Substitutions in a minibinder against a MucR family transcriptional regulator

Target, a bacterial MucR family transcriptional regulator: MEDHETLVTLTADIVAAHVSNNSVAISDIPLVIRSVHEALTGLSASAEPEPEPQQPAVSVRASVKPDYIVCLEDGKKLTMMRRYLMTNFGMTPDEYRAKWNLPKDYPMTAPNYTEKRRELAKQIGLGTKGRGGGRKPAARGRAKAK

Starting binder, 94 residues: SRREMIMYFKDFIKNLFGPYAEGFSRRMVKPFTELAKDKKAVKGYTIHGLEAMLFIVQAIKEIAKELPKHKRKEFLKEVKDLEKLLKKLIKEKQ

A model of the two together, with the target as the first chain:
């Protein structure tokens, strides 16, 4: 089974042939269609080597909120997603980002939860600019606005 | 009533296939059209087989009516032409 379009096409072809060659009660037509579709789906479910084309549960932009991150796999709101992905889907953060074409800096933790770590990183990065540990305004600042 | 059954079946197709309901419908119309135009094959069809095909086509007609305008006109004409052909064939077998 290649994809959903192929599955739909095969379902239609088999049902059309069945209806054309057999006396099918009109009330039974939905059952026939469901049975064929389920049988074909079952053949592909156990041997599915290609990645499924899957739509995210929410838009990527909507998935990151100040207090939580929405998992694109299932729409679950999470504070920390790293362990959740491994436990529930068997994937690493890098695999998750690759699957959904996310930037490498896409967070695995809600922004407010990591605020303290982000502030520390800023302090370290600030220390390397200008070599004097100075602020840009301090080196070139004329007016003091305390 | 027949109309209630047609509308139920339209909703069934839409619920089962979701965004692929149009593709399913278009794919069903093709082999039915080919079979209905094949005079040798039609001789072997039962009236019940033709009636089942007509029922499916009538539900597909309702799906076609719900398509966006830029997709609707051509497909709906194709489905209506098939519906007419099936009704003619059923009448000829009675």
């Amino acid at each position: 089974m290649e994809d959903h379009e192929t599955l739909v096409t095969l379902t239609a072809d088999i049902v059309a042939a069945h209806v054309s060659n057999n006396s099918v009660a009109i009330s039974d037509i939905p059952l026939v269609i469901r049975s064929v579709h389920e049988a074909l789906t079952g053949l592909s479910a156990s041997a599915e080597p290609e990645p499924e084309p899957q739509q995210p549960a929410v838009s990527v932009r909507a998935s990151v909120k100040p207090d939580y991150i929405v998992c694109l796999e299932d729409g679950k709101k999470l504070t920390m997603m790293r362990r959740y992905l491994m436990t529930n889907f068997g994937m690493t953060p890098d695999e998750y980002r690759a699957k959904w074409n996310l930037p490498k800096d896409y967070p695995m933790t809600a922004p407010n939860y990591t605020e303290k770590r982000r502030e520390l990183a800023k302090q370290i990065g600030l220390g390397t600019k200008g070599r004097g540990g100075g602020r840009k305004p301090a080196a070139r600042g004329r007016a003091k606005a305390k | 009533s027949r109309r209630e059954m047609i509308m139920y079946f339209k909703d069934f197709i839409k619920n089962l296939f979701g965004p692929y309901a149009e593709g399913f419908s278009r794919r069903m119309v093709k082999p039915f059209t080919e079979l209905a135009k094949d005079k040798k094959a039609v001789k072997g069809y039962t009236i019940h087989g033709l009636e089942a095909m007509l029922f499916i086509v009538q539900a597909i007609k309702e799906i076609a009516k719900e398509l966006p305008k830029h997709k609707r006109k051509e497909f709906l004409k194709e489905v209506k032409d098939l519906e007419k052909l099936l009704k003619k064939l059923i009448k000829e077998k009675q």

The site is a mostly helical surface of the target, running from H4 to about H37 with a short loop at N22 to V24. Nonpolar residues such as V8, A12, A16, I29 and I33 lie alongside the charged D13 and R34. The binder faces them with helices 1, 2 and 4. All structures here are computed, and every statement about binding is a prediction from a modeled interface, with nothing measured.

The first mutant combines F32I, Y45H and F55V. Binder F32 rests on target A16, loop residue Y45 grazes target S20, and F55 covers target I26 and I29. Predicted affinity is about unchanged, so the starting design stays. H45 hydrogen bonds to the target backbone at V19 and S20, while I32 leaves A16 and V55 keeps only I26. The polar gain may offset the lost packing.

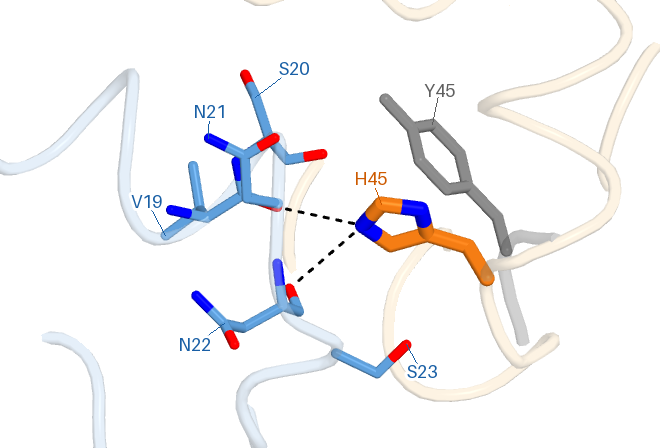
Y45H near target V19, S20 and N21, with the old side chain gray, the new one orange and target residues blue. These views use one predicted model apiece and draw its polar contacts as dashes; the description keeps to bonds found in a majority of the models.

Next come G49Y and I56E, both in helix 4. G49 lies at the edge of contact with target V19 and N22, and I56 sits against target V19 and I29. The pair is predicted to weaken binding. The model cannot place this mutant reliably, so the cause is uncertain: tyrosine may crowd the target loop, or glutamate may bury a charge among nonpolar residues.

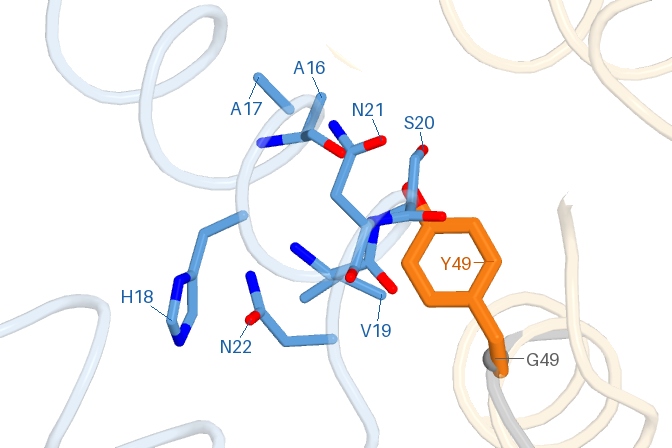
G49Y beside target V19, S20 and N22.

F24L and R27H alter helix 2. F24 spans target V8, T11, A12 and I33, while R27 lies along target T9 and A12 and forms a salt bridge with D13. This mutant is a poorer predicted binder, with no dependable bound structure. Leucine probably fills less of the nonpolar patch, and the shorter, mostly neutral histidine is unlikely to preserve the salt bridge.

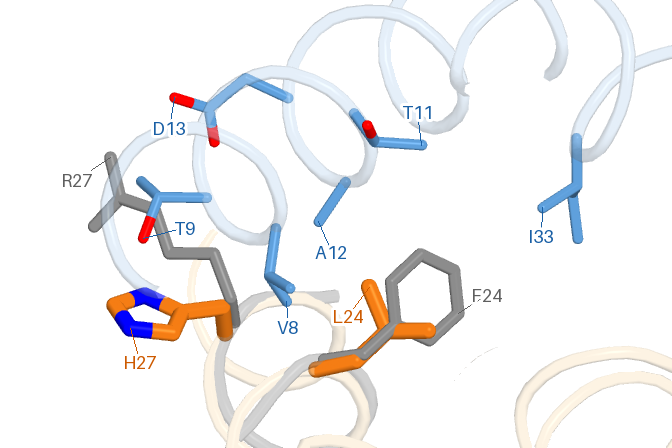
F24L and R27H with target V8, A12, D13 and I33.

The same positions change in F24T and R27T, joined by F55M at the ring that covers target I26 and I29. Predicted affinity decreases, and the binding arrangement is unresolved. Threonine seems too short to replace either the ring or the charged arginine, though the three effects cannot be separated.

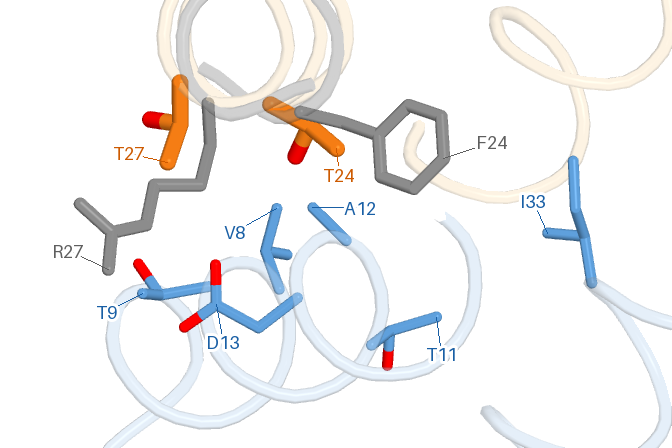
F24T and R27T opposite target V8, T9, A12 and D13.

Another mutant carries L16Q, G49V and I56V. Binder L16, in helix 1, skims target I33, R34 and H37; G49 is near target V19 and N22, and I56 meets V19 and I29. By the model, it is about as likely to bind as the start, which is retained. Q16 contacts target R34 and hydrogen bonds to H37, and V49 reaches target S20, but V56 loses V19. These gains and losses plausibly cancel.

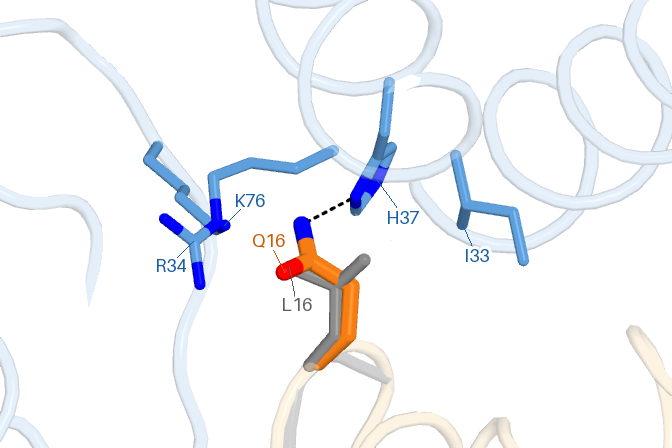
L16Q near target I33, R34 and H37.

M5R and P31R introduce arginines in helices 1 and 2, where M5 brushes target I26 and P31 sits on target A16. Predicted affinity increases greatly, and this becomes the best design so far. R5 lies against target I26 and M86, and R31 forms a salt bridge with target D13, already the partner of binder R27. Binder L35 and M53 also settle onto target A16 and S20, respectively. Charge pairing probably helps, and removing a proline may steady helix 2, but neither substitution is tested alone.

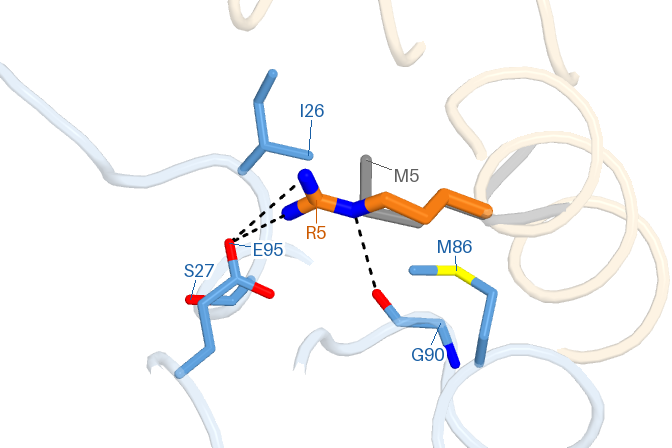
M5R with target I26, S27 and M86.

On this background come Y20T, M28F and Y45N. Binder loop residue Y20 contacts target H4 and V8, M28 covers target A12, V15 and A16, and Y45 rests on target S20. The mutant is much less likely to bind, by the model. T20 loses H4, F28 keeps the methionine's partners, and N45 adds a hydrogen bond to the S20 backbone. These contacts hardly explain so large a drop; losing the Y20 ring or forcing a rigid ring against the target helix may contribute.

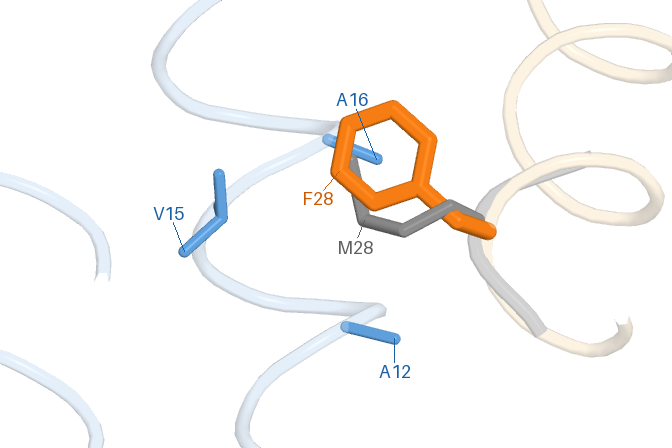
M28F facing target A12, V15 and A16.

L16A, R31K and F32I replace residues that touch target H37, D13 and A16, respectively. Together they are predicted to weaken binding sharply, and no reliable complex emerges. Lysine keeps the charge but may pair less well with D13, while the other two substitutions trim nonpolar surface. The loss could be cumulative.

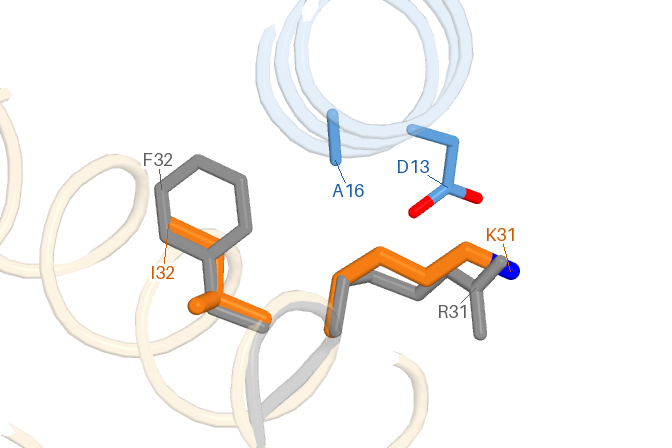
R31K and F32I near target D13 and A16.

L16E and G49N put polar side chains where binder L16 leans on target H37 and G49 lightly meets target V19 and N22. The result is a better predicted binder, and both are carried forward. E16 forms a salt bridge with target R34 and a hydrogen bond with H37. N49 hydrogen bonds to the target backbone at V19 and N22 and contacts S20, while binder R31 gains target A16. Each new side chain appears to match polar groups that its predecessor could not engage.

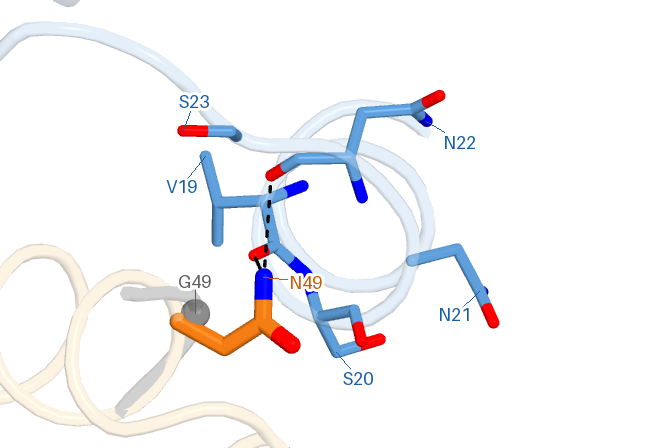
G49N alongside target V19, S20 and N22.

The next set is F24D, M28Q and Y45N. F24 and M28 cover the target's nonpolar strip from V8 to A16, and Y45 touches target S20. Predicted affinity decreases steeply, and the model finds no convincing placement. A carboxylate and an amide would be costly to strip of water against this surface, which is a likely cause.

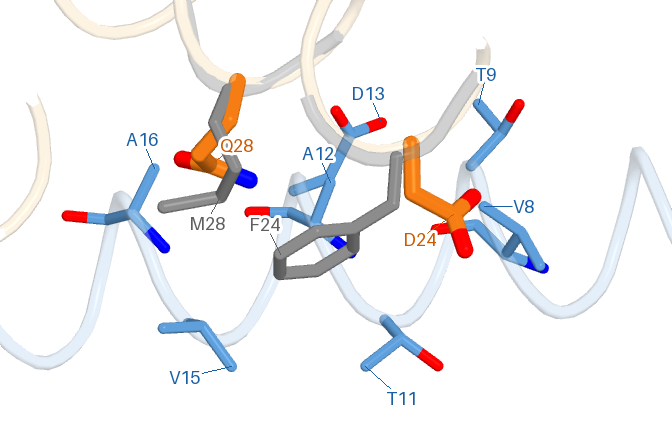
F24D and M28Q with target V8, A12, V15 and A16.

F9L, G23I and Y45M touch separate parts of the interface. Binder F9 contacts target I29, P30 and I33, G23 only approaches target V8, and Y45 lies on target S20. The combination is predicted to strengthen binding and becomes the best design so far. I23 reaches target E5, but L9 retains only I29, M45 scarcely meets S20, and binder L35 leaves target A16. The contacts alone do not explain the gain, although replacing glycine may stabilize helix 2.

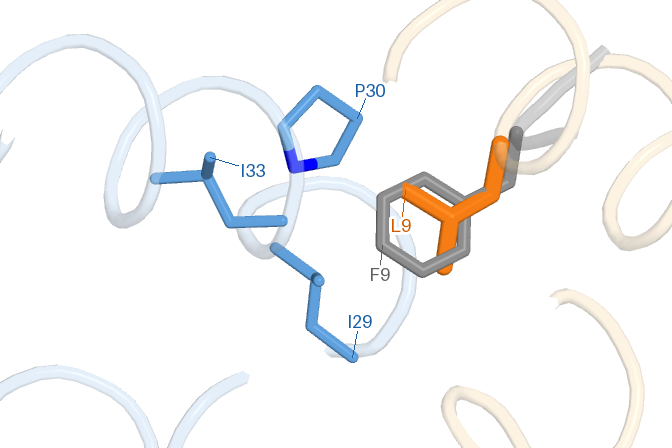
F9L beside target I29, P30 and I33.

L9Y, F17E and F24L follow. L9 touches target I29; F17, in helix 1, shares target V8, T11 and I33 with F24 and also reaches H37. This is a far poorer predicted binder. Y9 adds I33, but E17 makes only glancing contacts, L24 loses T11 and I33, and binder E16 loses its hydrogen bond to target H37. The two phenylalanines probably form a hydrophobic center that a charge and a smaller side chain cannot maintain.

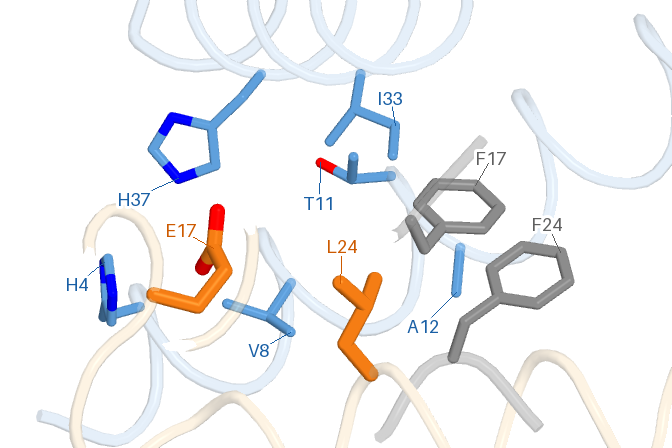
F24L and F17E with target V8, T11, I33 and H37.

E16R and R31A change the binder's salt bridge partners for target R34 and D13. Predicted binding stays about level, and neither is kept. R16 pairs with target E38 instead and still hydrogen bonds to H37, while A31 is almost out of contact. Either the new pairing compensates, or the R31 salt bridge matters less than having no proline there.

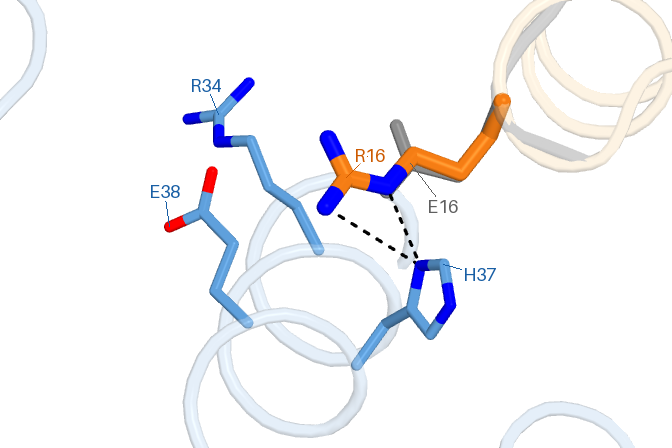
E16R near target R34, H37 and E38.

In F12Y, E16Q and M28S, the outgoing F12 lies on target P30, I33 and R34, E16 engages target R34 and H37, and M28 covers target A12, V15 and A16. Predicted affinity changes little, leaving the best design so far in place. Y12 loses I33, Q16 keeps the hydrogen bond without the salt bridge, and S28 only grazes A12. Binder I23 gains target V8, but the contacts do not readily explain this tolerance.

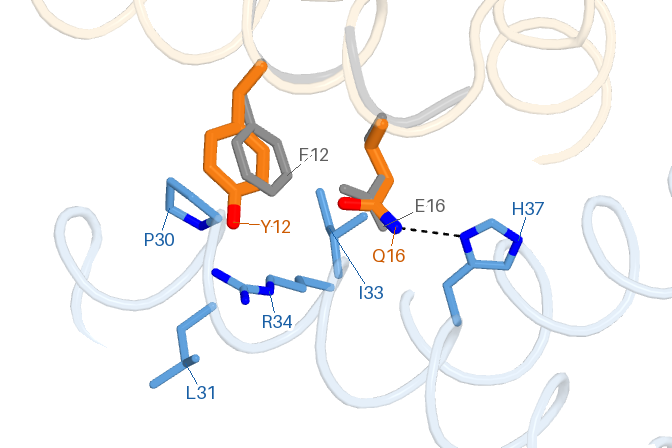
F12Y and E16Q beside target P30, I33, R34 and H37.

L9F, F17V and F24Y revisit the leucine on target I29 and the two rings over target V8, T11 and I33. By the model, this mutant is less likely to bind. F9 regains target P30 and I33, but V17 holds only V8, Y24 loses I33, and binder F55 slips off I29. Valine is probably too small, and the tyrosine hydroxyl may sit poorly in the nonpolar patch.

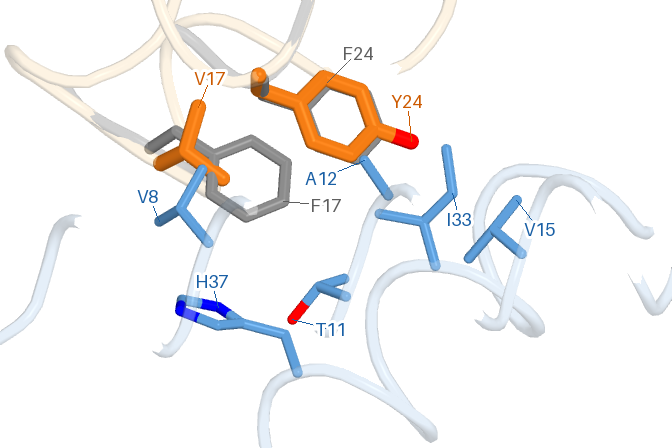
F24Y and F17V facing target V8, T11, A12 and I33.

F32Y, M45E and A52L are combined next. F32 contacts target A16, M45 brushes target S20, and A52, in helix 4, just reaches target V19, V24 and I29. Predicted affinity decreases. Y32 keeps A16, E45 contacts S20, and L52 presses on target V19, V24 and I26. Binder H48 gains a hydrogen bond to the target V24 backbone, but N49 loses its bond to V19 and I56 loses contact with it. The larger leucine may displace its neighbors.

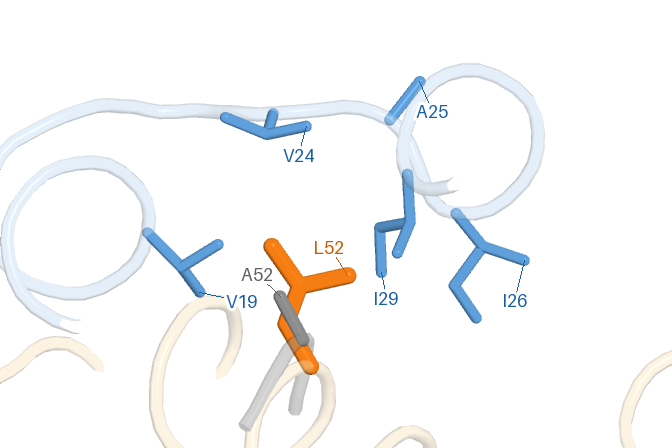
A52L among target V19, V24, I26 and I29.

E16F, T46S and H48E replace the glutamate paired with target R34 and H37, a loop threonine with no consistent partner, and a histidine that skims target S23. The mutant is a comparable predicted binder and is not adopted. F16 lies against target I33, R34 and H37, E48 hydrogen bonds to S23, and binder F17 loses target T11. The new packing and hydrogen bond may make up for the lost polar bonds.

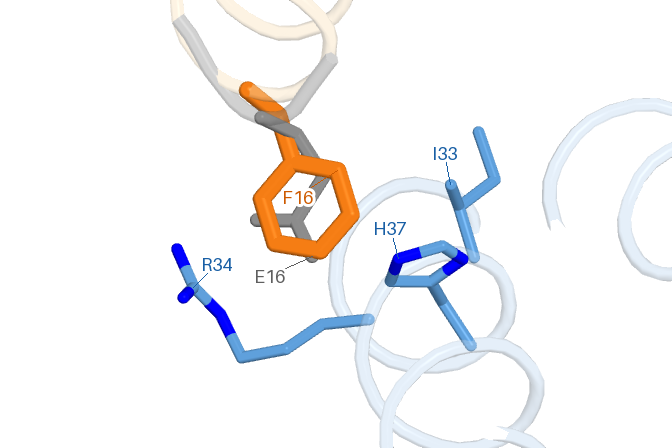
E16F with target I33, R34 and H37.

The best design overall carries M5R, F9L, L16E, G23I, P31R, Y45M and G49N. It is a far better predicted binder than the start, and its interface is modeled with confidence.

Its sequence: SRRERIMYLKDFIKNEFGPYAEIFSRRMVKRFTELAKDKKAVKGMTIHNLEAMLFIVQAIKEIAKELPKHKRKEFLKEVKDLEKLLKKLIKEKQ

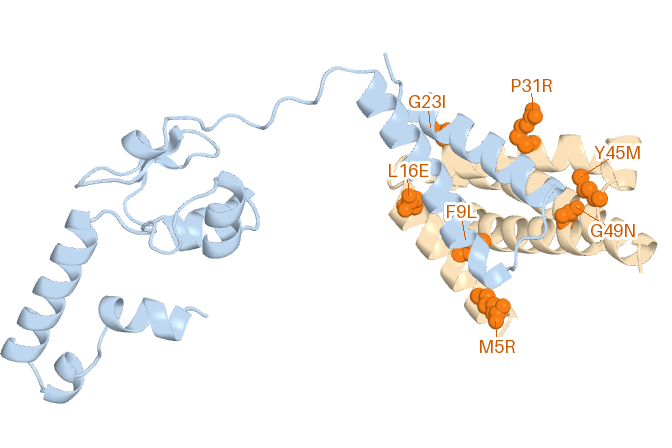
The whole final complex, with the target pale blue, the binder pale orange and side chains that differ from the start as orange spheres.

The predictions favor a nonpolar center, with binder F17 and F24 over target V8, T11 and I33. Every mutant that replaces either ring fares worse, although always in company with other substitutions. Around them, the best design places L9, F12, F55 and I56 on the target surface from I26 to I33, and Y20 and I23 near target H4, E5 and V8.

At the margins, the model favors arginines at binder positions 5, 27 and 31, the latter two facing target D13, and an asparagine at 49 that can bond to the target backbone. Glutamate at 16 suits target R34 and H37, though glutamine, arginine and phenylalanine appear there in mutants of similar predicted affinity, as do serine at 28 and alanine at 31. The combinations to avoid, by these predictions, put acidic residues on the nonpolar face at 17, 24 or 56, shrink the central rings, or add bulk such as phenylalanine at 28, tyrosine at 49 or leucine at 52.